Reshaping a nanobody against a PDZ domain

The surface covered by the nanobody was a short helix and the loops on either side of it, where nonpolar side chains lay among acidic and polar ones. It belonged to a PDZ domain-containing protein from the fish group Clupeocephala. All structures and binding effects described here were computed, and none was measured.

The target sequence was: MSKVIQKKNHWTTKVNECAVLKDARGDLNVQLLGGAENGEFAYIGQVNDGVVVYKNGKLTEGALILEVENLPISGLPLYDVQTVIKNCSGPIRLRTVRQGKR

The starting nanobody was: EVQLQASGGGFVQPGGSLRLSCAASGATFSKYSNGWFRQAPGKEREFVSAILPLSGDIHYYADSVKGRFTISRDNSKNTVYLQMNSLRAEDTATYYCAWGPPGSLRTNYDYWGQGTQVTVSS

Structure prediction before any mutation:
């Protein structure tokens, strides 16, 4: 899927950064979906707004996950992404990008 | 018991290169994340690089070394290498190798080797 370069027409391509805290049980309370085993990039599913704790920024449902702790993850199966997150401590930095217009 | 042996340190001028090795006995490298860390005198130990055995070998670098250092693994020799190019004075430190669970990046390392000294100076 090639993206045509167009001046100022790509208002949804801005990279978003956030840091999400794990709760006492080690959960981010953010659903992760997709992944290479499903033929998809990993992306943000449901965000439990009443429970998720951010150090900075905020996640958007449906956004593609580009990096976890500066590790590019776009070609990885979801299981690998989850394994990396499981083994992180402290706030987890995510770089995401909101998918294009509706 | 897993035992790790780091080697390959030495003296080198700025801009030079060194190759560190981390050899293991008692276990197979391919089941662990293999990390390199360094500690300069008076500073806290900091993360340098890791190679993770997920659905393939995944290479991960601290920003300060990205583009200059390359981590690799030779499973036939049960050895992980850190190729350090374009060395700078701030790379002077004792370098340690470590093993952790397969998803470990900067933290969560359980087994540590003794260090090898790298000195970058005119």
């Amino acid at each position: 899927m090639s993206k045509v370069i167009q001046k100022k027409n790509h208002w949804t391509t801005k990279v978003n950064e956030c840091a999400v805290l794990k709760d006492a049980r080690g959960d981010l309370n953010v659903q992760l979906l997709g992944g290479a085993e499903n033929g998809e990039f990993a992306y943000i599913g449901q965000v439990n707004d009443g429970v998720v704790v951010y150090k900075n920024g905020k996640l958007t449902e449906g956004a593609l996950i580009l990096e976890v702790e500066n590790l590019p993850i776009s070609g990885l199966p979801l299981y690998d992404v989850q394994t990396v997150i499981k083994n992180c401590s402290g706030p987890i930095r995510l770089r995401t990008v909101r998918q294009g217009k509706r | 018991e897993v035992q790790l042996q780091a080697s390959g340190g030495g003296f080198v001028q700025p801009g030079g290169s060194l190759r560190l090795s981390c050899a293991a006995s008692g276990a197979t490298f391919s089941k662990y994340s293999n990390g390199w860390f360094r500690q300069a005198p008076g500073k806290e130990r900091e993360f340098v690089s890791a190679i993770l055995p997920l659905s393939g070998d995944i290479h991960y670098y601290a920003d300060s070394v990205k583009g200059r250092f390359t981590i690799s693994r030779d499973n036939s020799k049960n050895t992980v290498y850190l190729q350090m190019n374009s060395l700078r004075a701030e790379d002077t430190a004792t370098y340690y190798c470590a093993w952790g669970p397969p998803g470990s990046l900067r933290t969560n390392y359980d087994y540590w080797g003794q260090g090898t000294q790298v000195t970058v100076s005119s």

Numbering ran sequentially along each chain, with no antibody scheme. From the binder's CDR2, L54 lay against target D80 and T83, S55 hydrogen-bonded to D80, and I58 rested on L71 and L76. Framework Y60 met the target's L71 and E69 backbone. From CDR3, L105 covered target V84, while T107 and N108 hydrogen-bonded to S89 and N87, respectively. Each candidate was compared with the parent, the best design up to that point.

The first candidate carried S to A at position 104 and T to G at position 107, and it tied with the parent on predicted affinity. A104 brushed target N87 as serine had, while glycine gave up the hydrogen bond to target S89. Binder I58 left target L71, but binder P101 settled against N87, perhaps compensating. The starting design remained the parent.

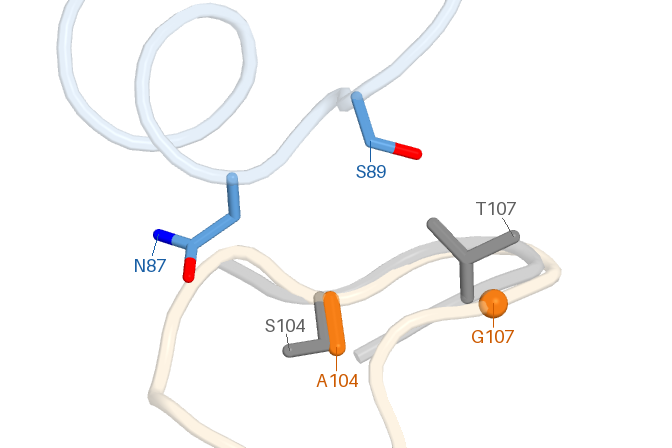
T to G at position 107 and S to A at position 104 near target N87 and S89, with old side chains gray, new ones orange and target residues blue. The close-ups each come from a single predicted structure, whose polar contacts are dashed; the text counts only contacts that most of the models share.

Judged against the parent, S to R at position 104 with L to I at position 105 conferred greatly diminished predicted binding. No reliable complex emerged. Serine had only grazed target N87, so the bulk of arginine or a poorer fit of isoleucine on target V84 could have been responsible.

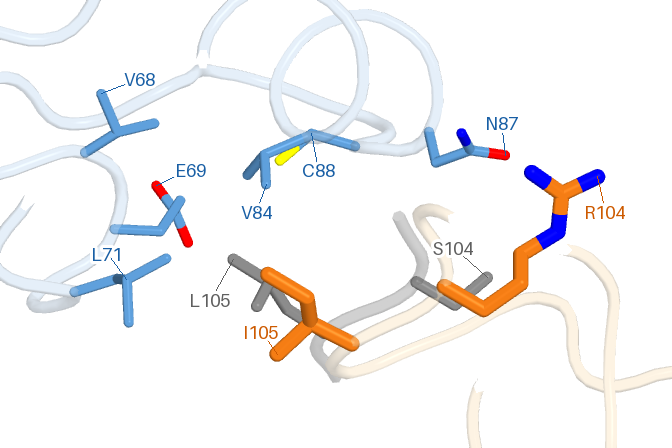
L to I at position 105 and S to R at position 104, overlaid on the parent's pose near target V84 and N87.

Next came S to H at position 104 and L to F at position 105, and modelled binding worsened sharply. The binder's placement was uncertain. Rings may have been too bulky where serine and leucine had met target N87 and V84.

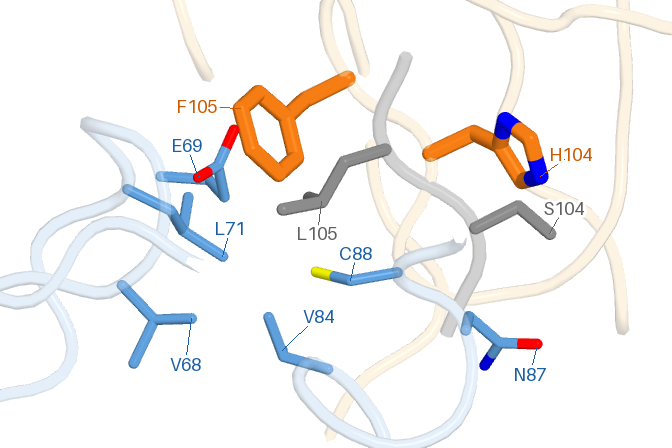
L to F at position 105 and S to H at position 104 near target L71, V84 and N87.

For L to F at position 105 with N to Y at position 108, the predicted binding outlook was strongly negative, again without a dependable structure. Leucine's contact with target V84 and asparagine's bond to target N87 were both at stake. Repeated losses suggested a preference for leucine at 105, although it was never changed alone.

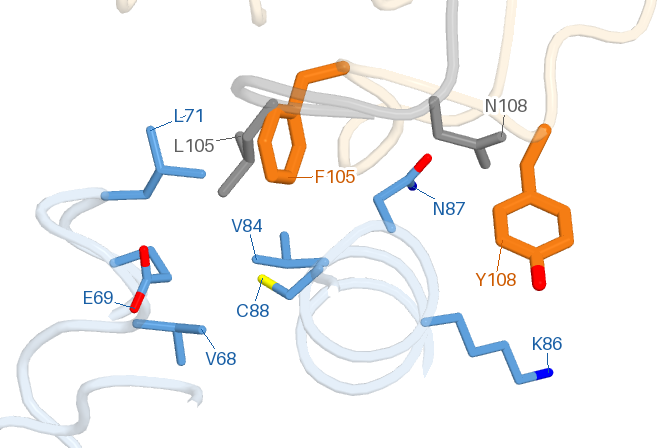
L to F at position 105 and N to Y at position 108 near target V84, K86 and N87.

With G to R at position 56 and N to K at position 108, computed affinity seemed higher than the parent's. R56 lightly reached target S74, L76 and D80, where glycine had made no lasting contact. K108 lay against target N87 instead of hydrogen-bonding to it and approached the like-charged target K22, while binder T107 lost its bond to S89. These contacts did not clearly explain the gain. Both mutations were carried forward.

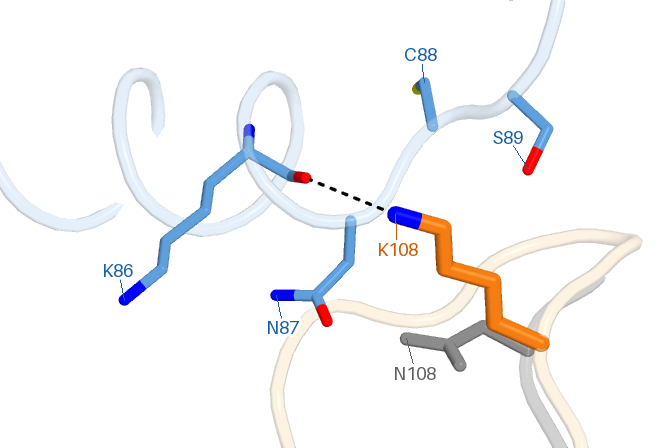
N to K at position 108 near target K86, N87 and S89.

Against this new parent, S to K at position 55 with R to N at position 106 lost on predicted affinity. K55 kept the contact with target P77 and the backbone bond to D80, but lost serine's other bond to D80 and its contact with Y79. N106 abandoned arginine's salt bridge to target E69. Either change could have been costly.

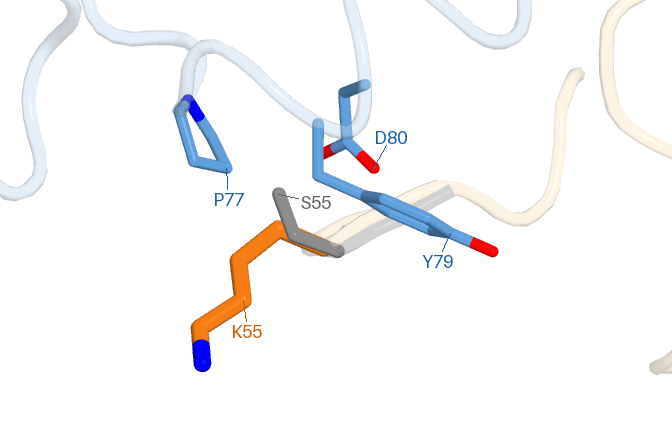
S to K at position 55 near target P77, Y79 and D80.

Together, I to R at position 58 and K to L at position 108 conferred much weaker computed binding. No trustworthy arrangement was found. A charge where isoleucine had covered target L71 and L76 was a plausible cause, though lysine's contact with target N87 was also at risk.

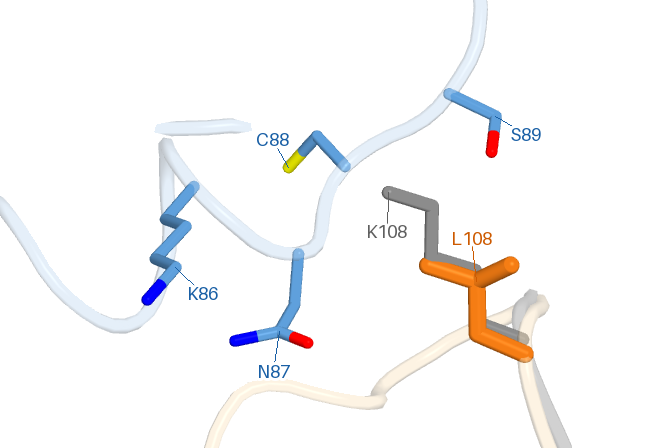
K to L at position 108, overlaid on the parent's pose near target K86 and N87.

When I to L at position 58 accompanied R to Q at position 106, predicted binding worsened. L58 still covered target L71 and L76, but neutral Q106 only skimmed target E69, pointing to the missing salt bridge. Elsewhere, binder Y60 gained target N70 and binder S55 left target Y79.

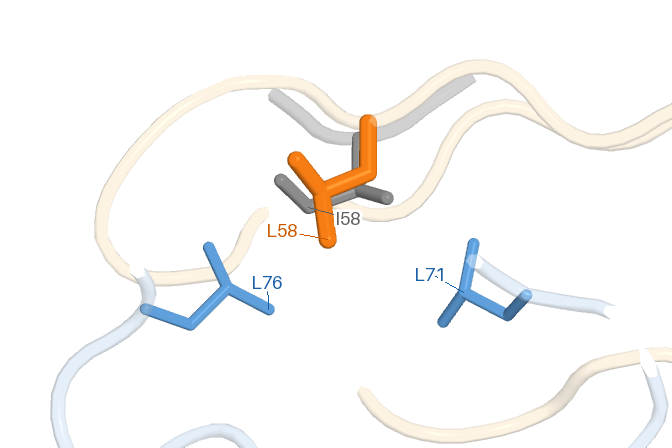
I to L at position 58 beside target L71 and L76.

For P to R at position 102 with T to E at position 107, the modelled binding outlook was positive. Where threonine had grazed target N87 and S89, the longer glutamate lay against C88 and S89 and hydrogen-bonded to the backbone and side chain of S89. R102 just reached target D80, which proline had not. Binder K108 also moved clear of target K22, though binder S55 left Y79. This candidate became the parent.

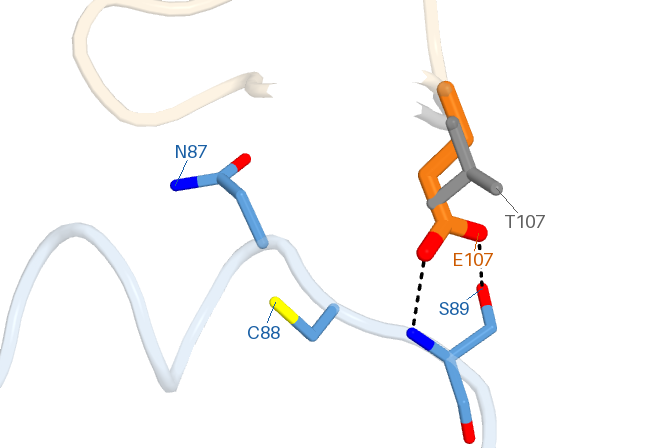
T to E at position 107 near target N87, C88 and S89.

After L to F at position 52 and S to D at position 55, predicted affinity appeared far lower. F52 leaned on target L71, whereas leucine had brushed V84. D55 kept the backbone bond to target D80 but replaced serine's other bond with neighboring negative charges. Binder R102 gained bonds to target D80 and N87, yet binder L54 left T83 and I58 left L76. The ring may have disturbed the packing.

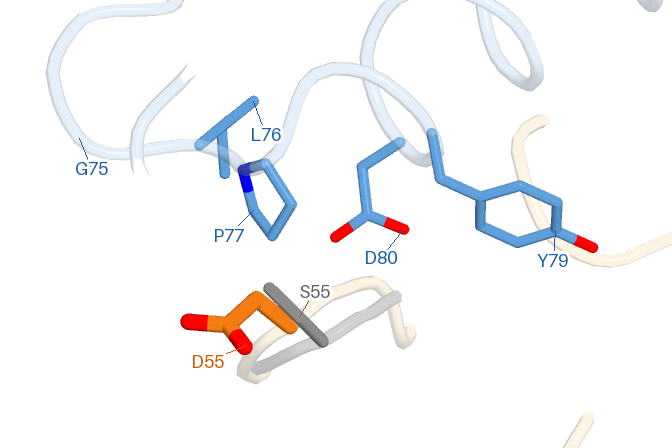
S to D at position 55 near target P77, Y79 and D80.

The candidate with L to E at position 54 and I to L at position 58 lost heavily on computed affinity and had no convincing pose. Leucine at 58 had earlier preserved the contacts there, so suspicion fell on an acid replacing L54 against target D80 and T83.

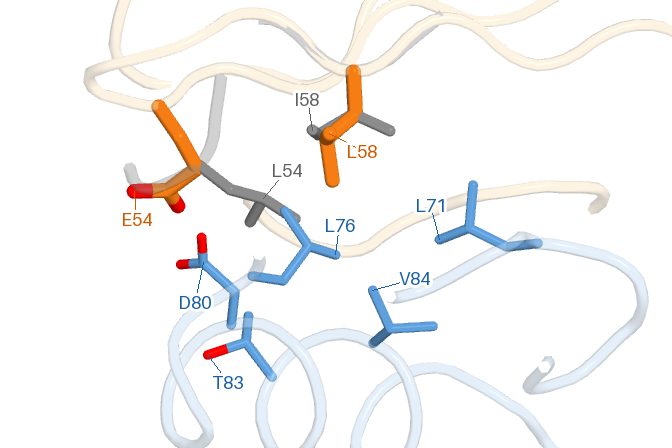
L to E at position 54 and I to L at position 58, overlaid on the parent's pose near target L71, L76 and D80.

Relative to the parent, L to F at position 54 with E to R at position 107 conferred sharply diminished modelled binding. F54 spread over target L76, D80 and V84, leaving T83, and neighboring binder S55 lost its hold on P77 and D80. R107 hardly reached target S89, forfeiting glutamate's bonds. These losses apparently outweighed new contacts from binder Y60 to target N70 and binder R102 to D80.

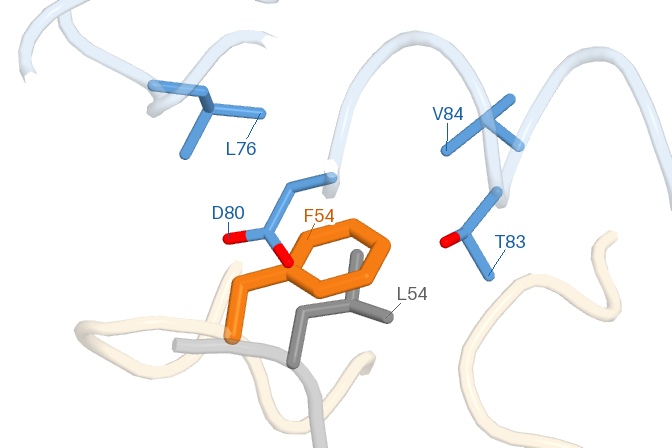
L to F at position 54 near target L76, D80, T83 and V84.

Then came I to T at position 58 and K to N at position 108, and predicted binding held. The smaller T58 kept target L71 but not L76, and N108 traded lysine's packing on target N87 for a hydrogen bond. Binder L54 left target T83, while binder R56 bonded to the S74 backbone and R102 paired with D80. Gains and losses may have balanced, and the parent stayed.

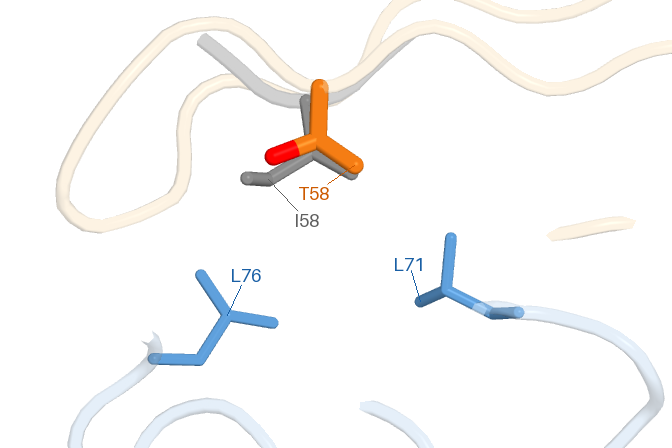
I to T at position 58 beside target L71 and L76.

For N to T at position 34 with S to D at position 55, the computed binding outlook was positive. Neither residue at 34, in CDR1, made steady contact with the target. D55 kept target P77 and the backbone bond to D80, but again exchanged serine's other bond for like-charge proximity. Binder R102 formed a salt bridge with D80, possibly easing that repulsion. Binder R56 bonded to the target's S74 backbone and P101 met N87, while L54 left T83. The contacts could not credit either mutation, but the result suggested that F52 had driven the earlier loss with D55. This candidate became the parent.

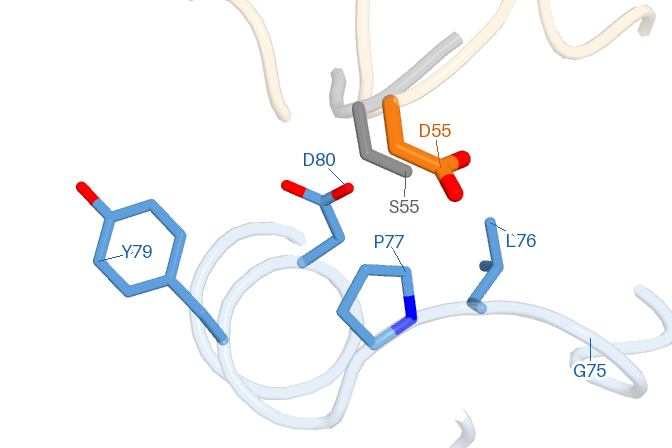
S to D at position 55 near target P77, Y79 and D80.

With L to N at position 54 and K to N at position 108, modelled affinity seemed far lower, and no credible complex formed. Asparagine had previously been accommodated beside target N87, so losing leucine's packing against target D80 was the likelier cause.

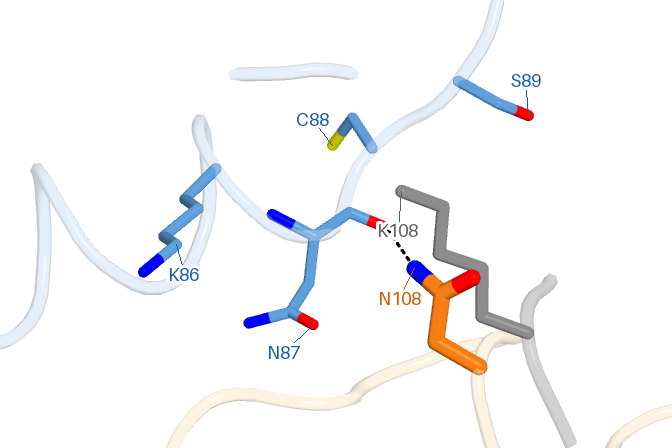
K to N at position 108 near target K86, N87 and S89.

Reverting R to P at position 102 and E to T at position 107 lost badly on predicted affinity, leaving the pose unresolved. The mutations removed the arginine that paired with target D80 and the glutamate that gripped S89, supporting their joint value without separating them.

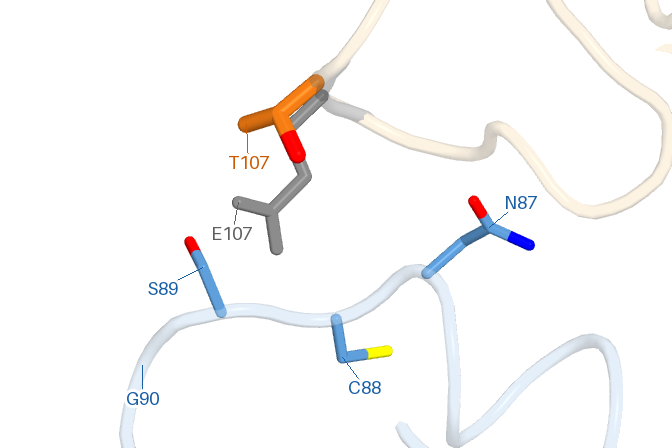
E to T at position 107, overlaid on the parent's pose near target C88 and S89.

Compared with the parent, D to L at position 55 with R to H at position 102 conferred diminished computed binding. L55 retained target P77 and the backbone bond to D80 without the repulsion. However, H102 rested on target T83 instead of pairing with D80, and binder P101 left N87. The missing salt bridge probably mattered.

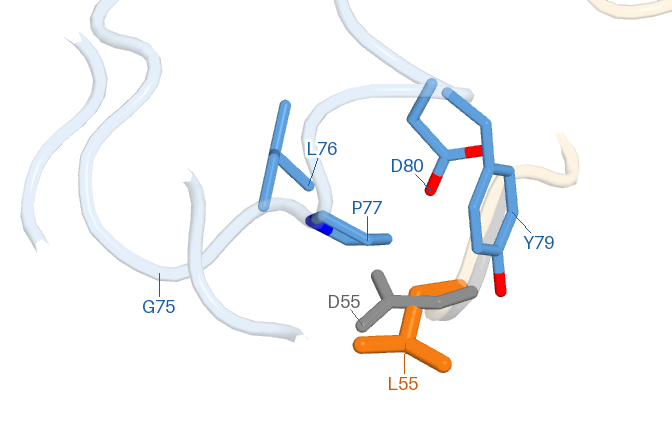
D to L at position 55 near target P77, Y79 and D80.

Under L to D at position 52 and R to V at position 106, predicted binding worsened greatly, with no well-defined complex. Aspartate brought charge where leucine had brushed target V84, and valine could not replace arginine's salt bridge to target E69.

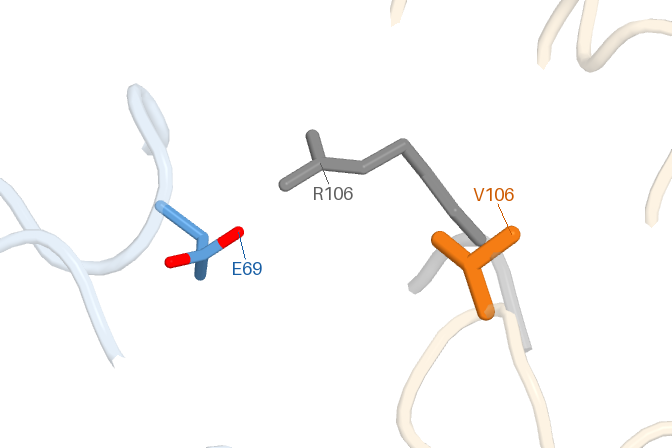
R to V at position 106, overlaid on the parent's pose near target E69.

For L to V at position 54 with R to E at position 106, the modelled binding outlook was strongly negative, and the placement was unreliable. Valine shortened the side chain that had lain on target D80, while glutamate presumably turned attraction to target E69 into repulsion.

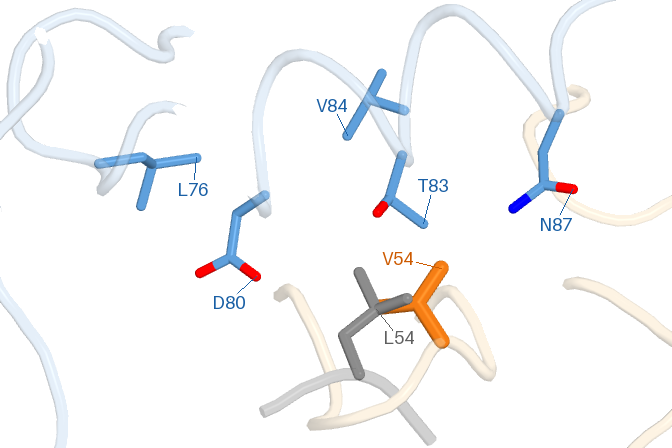
L to V at position 54 near target D80, T83 and V84.

The best design overall thus carried T34, D55, R56, R102, E107 and K108. It was predicted to bind far better than the start, with a confidently modelled interface.

Its sequence was: EVQLQASGGGFVQPGGSLRLSCAASGATFSKYSTGWFRQAPGKEREFVSAILPLDRDIHYYADSVKGRFTISRDNSKNTVYLQMNSLRAEDTATYYCAWGPRGSLREKYDYWGQGTQVTVSS

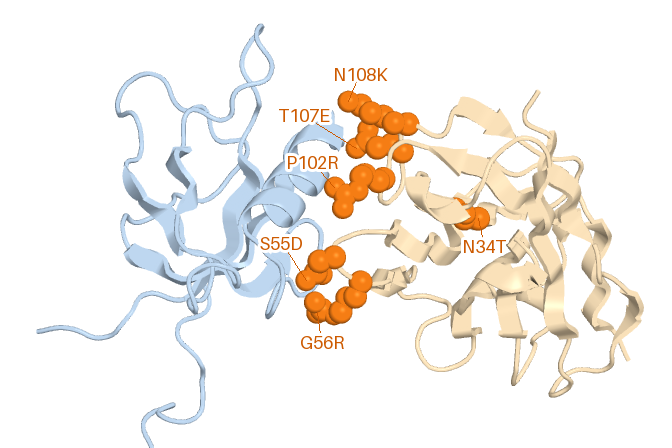
The final complex, with the target pale blue, the binder pale orange and side chains differing from the start as orange spheres.

What the predictions favored was moderate-sized nonpolar packing supported by well-placed charges. Binder L54 lay against target D80, L105 against V84 and E69, and I58 and Y60 against L71. Arginines at binder positions 102 and 106 paired with target D80 and E69, glutamate at 107 hydrogen-bonded to S89, and arginine at 56 reached the S74 backbone. Position 55 bonded to D80 through its backbone with several different side chains, and position 108 accepted lysine or asparagine beside N87.

The predictions disfavored replacing binder L52, L54, L105 or R106, enlarging S104, putting arginine at 58 and giving up R102 or E107. Because mutations always came in pairs, each of these preferences remained an inference.